The target was a 4Fe-4S double cluster binding domain-containing protein from Methanoregula sp.

Target sequence: MIFAEDIINPVIRNYPCCAAWAIPVSSLATREREFFSRFFPASGTAIVLGYHIVTKDEWRWFLKEDGLHHCDADDRSKKICEEIANALGACGFRTDIVPYPGESGLQFRSVAEAAGAGRIGTNVFLLHPLWGPWIQLSVLATDAPSRYRPVCHAPVCTRCGECVLACPAGAIREDSFDGLRCRSYRAEKGEYIPAGPEKELRYCTICADVCPIGQRPWGAR

Starting nanobody binder, numbered sequentially: QVQLVESGGGLVQAGGSLRLSCAASGFTVSKYTMHWYRQAPGKEREWVAAIEARSGSTHYADSVKGRFTISRDNAKNTVYLQMNSLKPEDTAVYYCNVYLSFMDFDSDEYWGQGTQVTVSA

Structure prediction before any mutation:
Amino acid sequence: MIFAEDIINPVIRNYPCCAAWAIPVSSLATREREFFSRFFPASGTAIVLGYHIVTKDEWRWFLKEDGLHHCDADDRSKKICEEIANALGACGFRTDIVPYPGESGLQFRSVAEAAGAGRIGTNVFLLHPLWGPWIQLSVLATDAPSRYRPVCHAPVCTRCGECVLACPAGAIREDSFDGLRCRSYRAEKGEYIPAGPEKELRYCTICADVCPIGQRPWGAR
Amino acid sequence: QVQLVESGGGLVQAGGSLRLSCAASGFTVSKYTMHWYRQAPGKEREWVAAIEARSGSTHYADSVKGRFTISRDNAKNTVYLQMNSLKPEDTAVYYCNVYLSFMDFDSDEYWGQGTQVTVSA
Repeated sequence: MIFAEDIINPVIRNYPCCAAWAIPVSSLATREREFFSRFFPASGTAIVLGYHIVTKDEWRWFLKEDGLHHCDADDRSKKICEEIANALGACGFRTDIVPYPGESGLQFRSVAEAAGAGRIGTNVFLLHPLWGPWIQLSVLATDAPSRYRPVCHAPVCTRCGECVLACPAGAIREDSFDGLRCRSYRAEKGEYIPAGPEKELRYCTICADVCPIGQRPWGAR
Repeated sequence: QVQLVESGGGLVQAGGSLRLSCAASGFTVSKYTMHWYRQAPGKEREWVAAIEARSGSTHYADSVKGRFTISRDNAKNTVYLQMNSLKPEDTAVYYCNVYLSFMDFDSDEYWGQGTQVTVSA
């Protein structure tokens, strides 16, 4: 039997900035299982691609002609997802790239946590043990089986509270996140950077910047 | 500023038809996957149908396949649910739903206020 990991791992070896995980859909929480049953009913496996964000420029988000926001980390991740899908297809497996969360409604961080990529922290990022919050997530659906073995992961987040204290919107509490409050605060400052190139999104990273896990990809600027 | 407003509900006899509308403002419906859900008295909210961003591919719960059709009119920024061959079991408040996000963790779920559909035996 050929497993998804046997096909994915050779592709990922070409990309030191990336890691991949596979998990059976049956091992996901209920909401995520229902997503796959609705949109990818023939696919029994979810694949997570993590792209390590190491430079400021690759995390700048721009409104493009398709009406969606893109950054280089996301665009490069999608090309790597296409390579993974092509490699699985060459072995006879059906594979689809799951649309971006705003289009699909799937919380990629929830799939990634279940797959063992990291743990969700107080700042609501998926925290990779080494990269911290500096990971761009992508998800694929495939009918290739997974070698998944449940792993008991220690928490990654130290519950230090730095993100709670630093959030300018007061949107983060120890036990909860107010996404509407976060979005409303950002909307009040203007959706786009006024003096930047064309349509660069004003992207808040304060709760990730203060997180002690991982290495911030840019300096104090 | 994001708003979803459902309309078109009402009382109808079994075997009848209704068309629900979800008028959206504050975003472009064709750029996001739009959903219909329903909630019958005393039951959990249940997913009914979806129309995918851009492609317009449609998906249905098994209980409504072949009877319900989701569609959209991009010029009116409106999503529809055509409900045919209605059954008393379809009696529920019907809700329009969308996730809006620039990032994975920044996904917010938006709901309309709902429209009542009552199917008499």

All structures and binding effects were computed rather than measured.

## Step 1: position 54

Replacing R with G at binder position 54, in CDR2, greatly worsened predicted binding. The arginine had rested against target L68 and hydrogen-bonded to the backbone of D66. The variant could not be placed reliably on the target, suggesting that this long side chain helped anchor the binder.

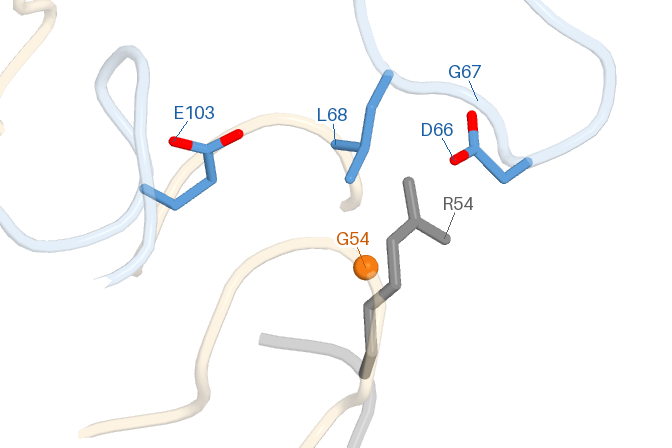
R to G at position 54 near target D66, L68 and E103, with the old side chain gray, the new one orange and target residues blue. These views use one predicted model apiece and draw its polar contacts as dashes; the discussion ignores those that don't recur across predictions.

## Step 2: position 101

The variant with S to V at position 101, in CDR3, was predicted to bind more tightly and became the parent. Serine had only grazed target G102 and R183, whereas valine packed against target P101, plausibly a good partner for a small nonpolar side chain. Binder M103 also reached target L201, while binder D104 lost its packing against R109.

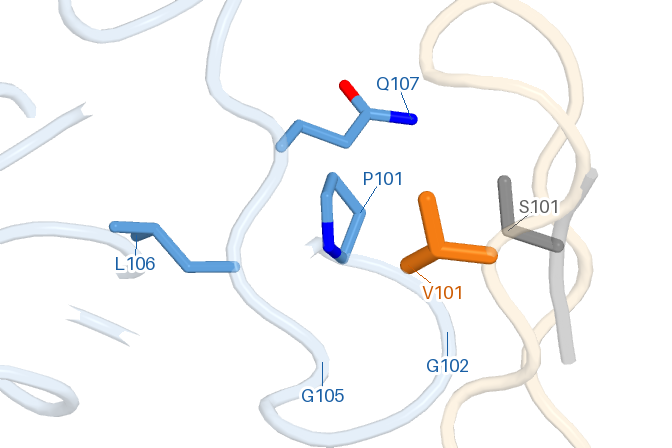
S to V at position 101 near target P101 and G102, with the old binder laid onto the new pose.

## Step 3: position 99

Predicted affinity improved with Y to L at CDR3 position 99, and the replacement was kept. Tyrosine had contacted target G105 and hydrogen-bonded to Q107, but leucine merely brushed R31 and G105. Binder Y32 also left target G102, and binder D106 lost its salt bridge to R186. These contacts did not explain the gain.

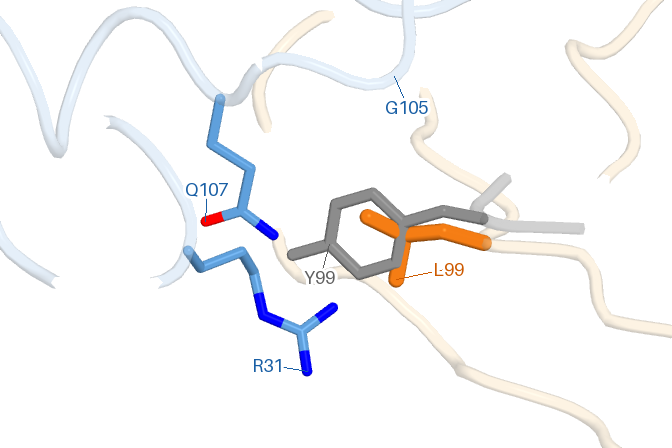
Y to L at position 99 near target R31, G105 and Q107.

## Step 4: position 54

R to K at position 54 weakened predicted binding. In the parent, arginine lay against target L68 and formed a salt bridge with target E103. Lysine kept the charge but scarcely reached either residue, so the length and broad guanidinium group of arginine probably mattered. The return of the contacts lost in step 3 did not compensate.

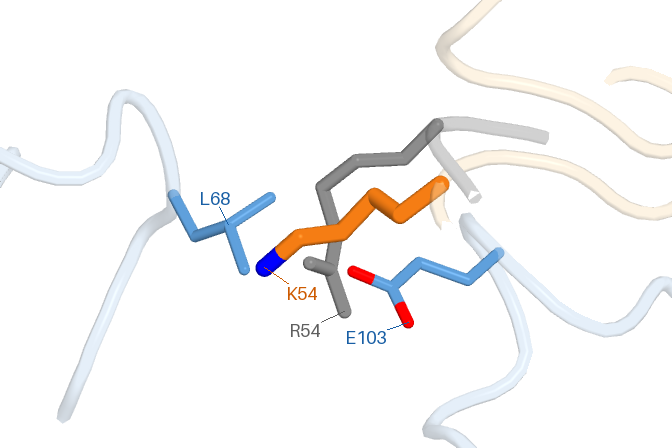
R to K at position 54 near target L68 and E103.

## Step 5: positions 32, 102 and 107

Combining Y to N at position 32, F to L at position 102 and S to N at position 107 left predicted binding much worse. Contacts changed little: CDR1 residue 32 stayed peripheral, residue 102 still met target R183, and residue 107 still hydrogen-bonded to target Q107. Binder D106 lost contact with F177, but no single replacement could be blamed.

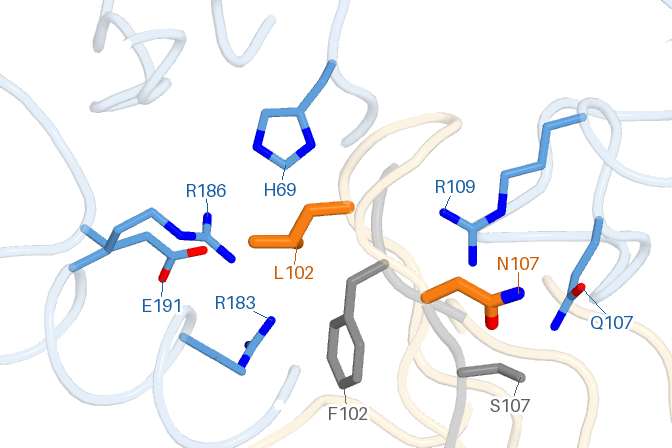
F to L at position 102 and S to N at position 107 near target Q107, R183 and R186.

## Step 6: positions 102, 103 and 107

A variant carrying F to Y at position 102, M to E at position 103 and S to L at position 107 was predicted to bind more tightly and became the parent. Tyrosine kept an aromatic ring against target R183. Glutamate gave up methionine's contact with target W61, retained Y203 and formed a salt bridge with R186. Leucine traded serine's hydrogen bond to target Q107 for packing against Q107 and R31.

Binder T33 and D104 also gained backbone hydrogen bonds to target E103 and R109, respectively. The added negative charge plausibly suited this arginine-rich surface, although the individual contributions were not separated.

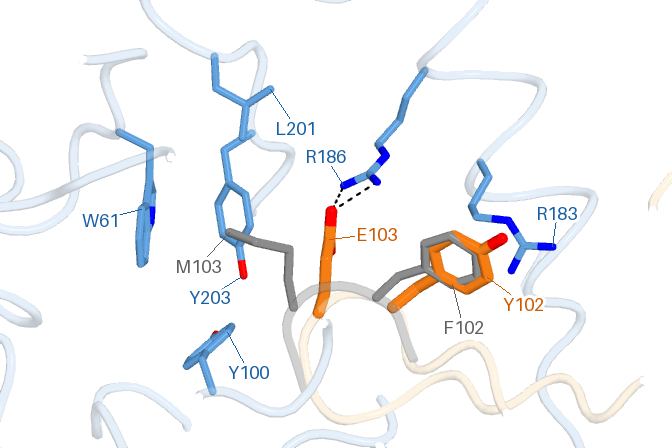
M to E at position 103 and F to Y at position 102 near target W61, R183, R186 and Y203.

## Step 7: position 102

Predicted affinity fell sharply with Y to L at position 102. Leucine still touched target R183, but binder D104 lost its packing and hydrogen bond with F108, and smaller contacts shifted around target G102 and G105. An aromatic ring may have suited the arginine better or helped hold CDR3 in shape.

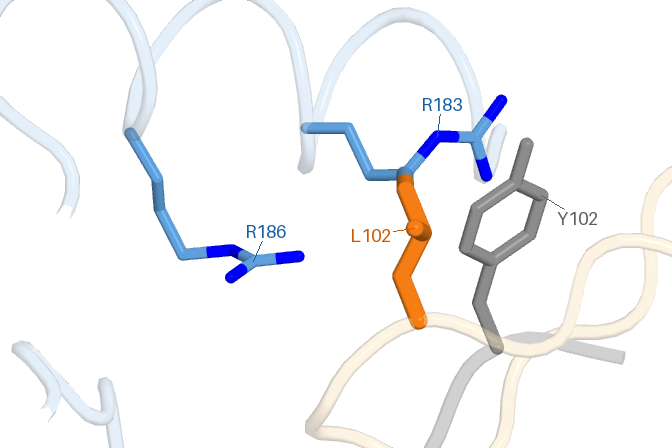
Y to L at position 102 near target R183 and R186.

## Step 8: positions 99, 102 and 106

Together, L to H at position 99, Y to V at position 102 and D to L at position 106 greatly weakened predicted binding. The pose shifted, and histidine only skimmed target G105, where leucine had packed. Valine moved from target R183 to F177, G179 and C182, while L106 met V124 and F177 but could not replace aspartate's salt bridge to R183. Binder D104 also lost hydrogen bonds to the F108 and R109 backbone.

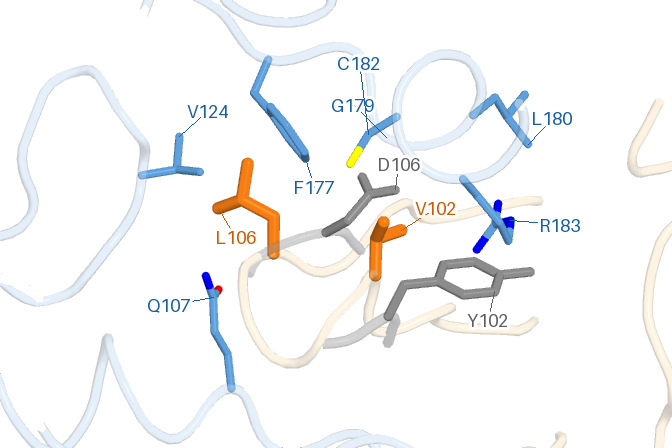
D to L at position 106 and Y to V at position 102 near target V124, F177, G179, C182 and R183.

## Step 9: position 103

With E to G at binder position 103, predicted binding was far worse. The salt bridge to target R186 and the packing against Y203 disappeared, and neighboring D104 again lost hydrogen bonds to the target backbone. Both the missing charge and the flexibility of glycine may have contributed.

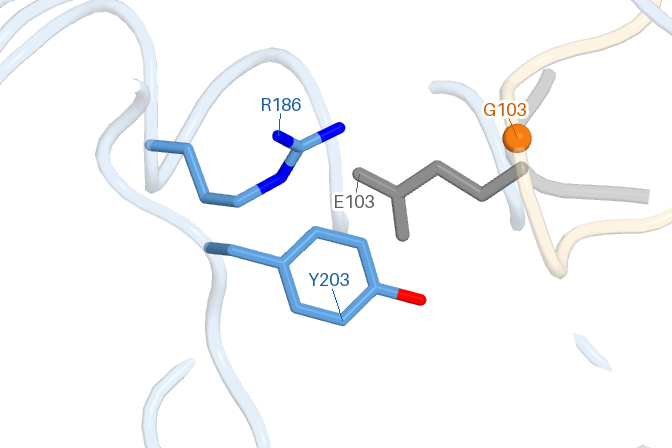
E to G at position 103 near target R186 and Y203.

## Step 10: position 54

The variant with R to G at position 54, now made in the step 6 parent, was predicted to bind far less tightly. Glycine made no lasting contact where arginine had engaged target L68 and E103. The gains in CDR3 had apparently not made this anchor dispensable.

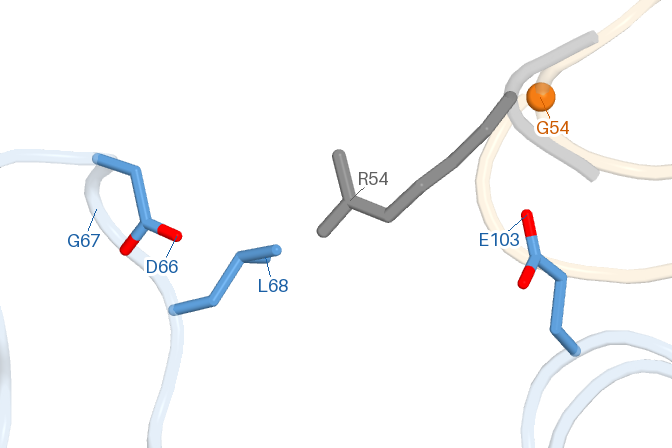
R to G at position 54 near target D66, L68 and E103.

## Step 11: positions 35, 105 and 108

Predicted affinity dropped steeply with H to M at position 35, F to E at position 105 and D to Y at position 108. Methionine preserved the CDR1 contact with target F39. Glutamate lost phenylalanine's packing against target R109, V124 and F177, a largely nonpolar site that probably disfavored a charge. Tyrosine reached target G179 and L180 but gave up aspartate's salt bridge to R183. A new salt bridge between binder D106 and target R109 did not offset the combined losses.

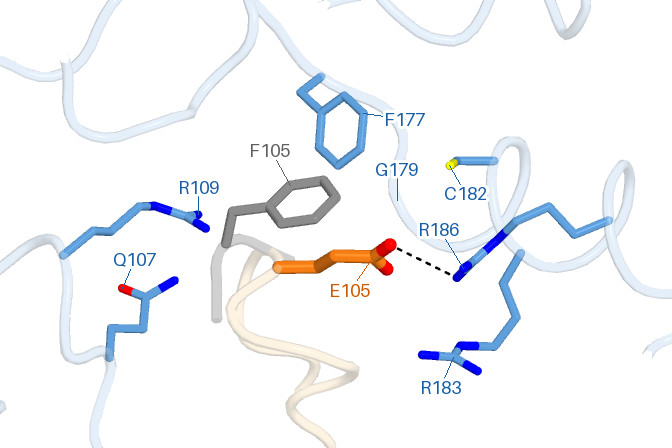
F to E at position 105 near target Q107, R109 and F177.

## Step 12: positions 33, 101 and 105

T to N at position 33, V to F at position 101 and F to I at position 105 together weakened predicted binding severely. Asparagine stayed against target F39, but hydrogen bonding moved from the backbone of target E103 to that of S104. F101 kept target P101 and exchanged G105 for Q107. I105 retained F177 but no longer packed against R109 or V124, suggesting that it filled the site less well, though its effect was not isolated.

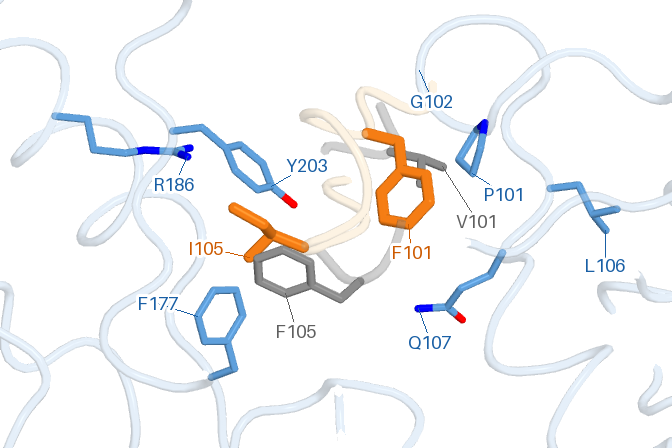
F to I at position 105 and V to F at position 101 near target P101, Q107 and F177.

## Step 13: positions 54, 99 and 104

Predicted binding was much worse with R to G at position 54, L to N at position 99 and D to Q at position 104. No dependable pose emerged. In the parent, L99 had touched target G105, and D104 had nestled among target P101, Q107, F108 and R109. Because glycine at position 54 was already very damaging alone, little could be inferred about the other replacements.

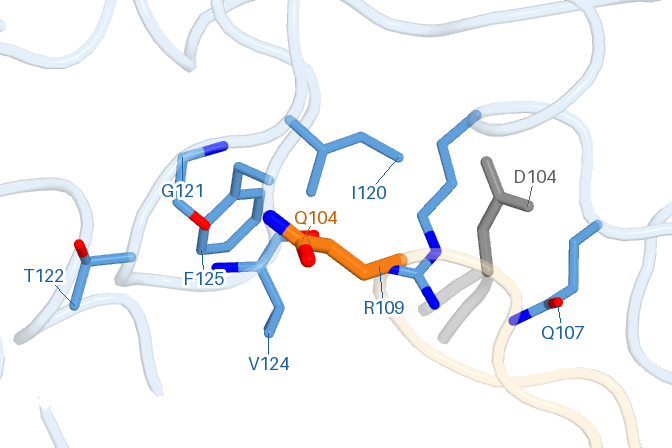
D to Q at position 104 near target Q107, R109, V124 and F125, with the variant laid onto the earlier design's pose.

## Step 14: position 102

The variant with Y to V at position 102 was predicted to bind much less tightly than the parent. Valine still met target R183, but binder D104 lost a backbone hydrogen bond to R109. As with leucine, an aliphatic contact seemed a poor substitute for the ring.

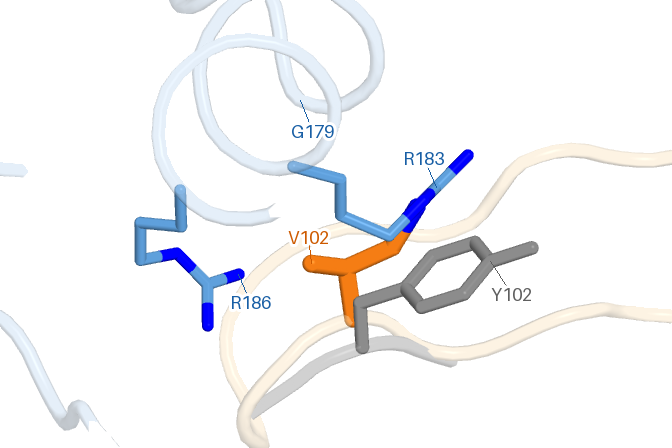
Y to V at position 102 near target G179, R183 and R186.

## Step 15: position 108

Predicted affinity declined with D to N at position 108. Aspartate had formed a salt bridge with target R183, which the similarly sized but neutral asparagine hardly contacted. This pointed to charge as the useful feature.

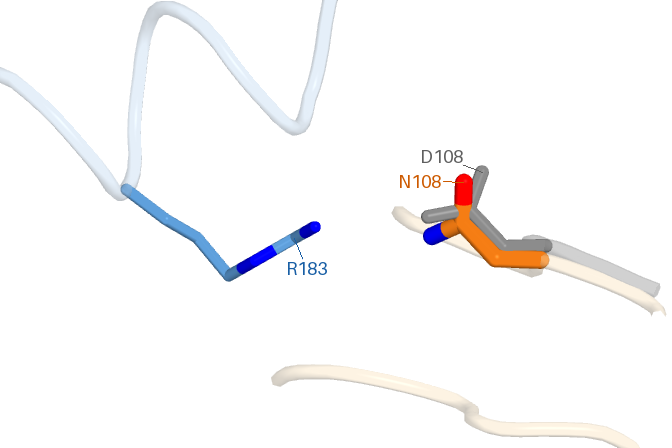
D to N at position 108 near target R183.

## Step 16: position 107

L to V at position 107 improved predicted binding and was carried forward. Valine stayed against target Q107 but no longer reached R31. Binder F105 gained packing against F125, V101 moved from target G105 to G102, and a backbone hydrogen bond of D104 switched from R109 to Q107. Binder T33 lost its backbone-to-backbone bond with target E103. The smaller side chain may have let CDR3 settle more favorably.

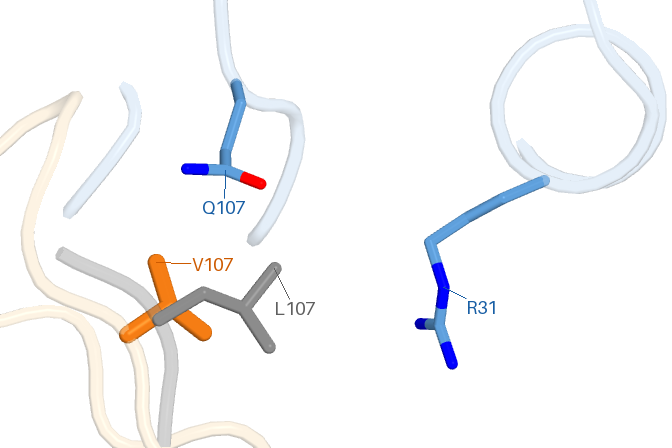
L to V at position 107 near target R31 and Q107.

## Step 17: positions 31, 35 and 106

The combination of K to Q at position 31, H to D at position 35 and D to F at position 106 greatly weakened predicted binding. Residue 31 remained marginal, while residue 35 exchanged packing against target F39 for a salt bridge with R38. F106 kept contact with target F177 and G179 but lost aspartate's salt bridge to R183. Binder E103 and D104 also lost hydrogen bonds to target Y203 and Q107, respectively. The cause could not be narrowed to one replacement.

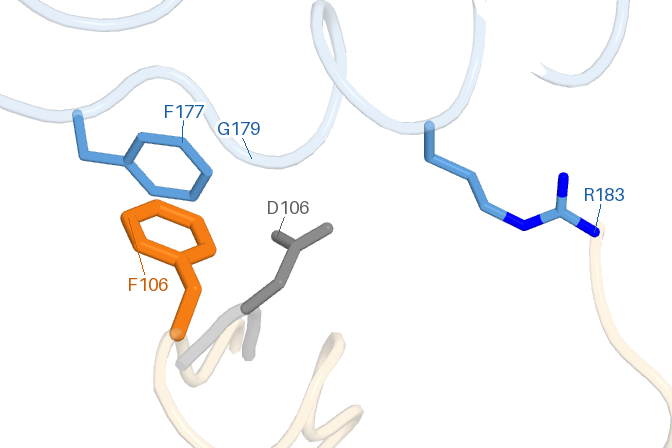
D to F at position 106 near target F177, G179 and R183.

## Final design and target preferences

The step 16 design was the best overall, with a confidently modelled interface and far better predicted binding than the start. It carried the replacements L99, V101, Y102, E103 and V107.

Final sequence: QVQLVESGGGLVQAGGSLRLSCAASGFTVSKYTMHWYRQAPGKEREWVAAIEARSGSTHYADSVKGRFTISRDNAKNTVYLQMNSLKPEDTAVYYCNVLLVYEDFDVDEYWGQGTQVTVSA

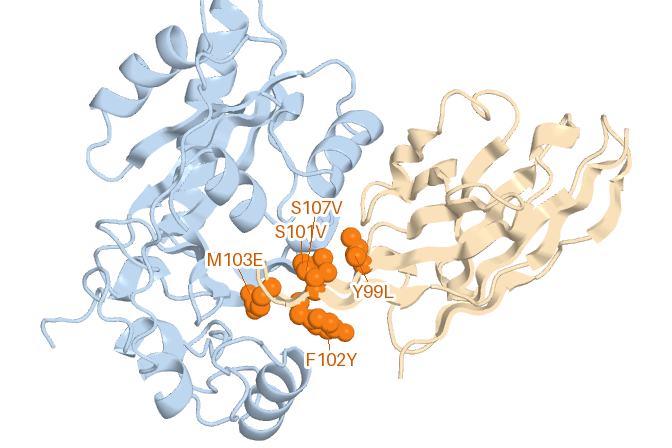
The final complex, with the target pale blue, the binder pale orange and side chains that differ from the start as orange spheres.

The predictions favored an acidic CDR3 facing the target's arginines: binder E103 paired with R186, D106 and D108 with R183, and E109 with R31. They also favored an aromatic residue at position 102 against R183, valine at 101 against target P101, and valine at 107 against target Q107. Leucine was preferred to tyrosine at 99 for reasons that remained unclear.

Binder D104 hydrogen-bonded to the backbone of target F108 and R109, and F105 packed among R109, V124, F125 and F177, although neither these nor D106 and E109 were replaced alone. Outside CDR3, the predictions favored arginine at 54, spanning target L68 and E103, while binder T33, H35, A50, E52 and H59 surrounded target F39.

The replacements to avoid, on these predictions, were glycine or lysine at 54, leucine or valine at 102, glycine at 103 and loss of the charge at 108. Changes to F105 or D106 were also unfavorable, but were seen only in combinations.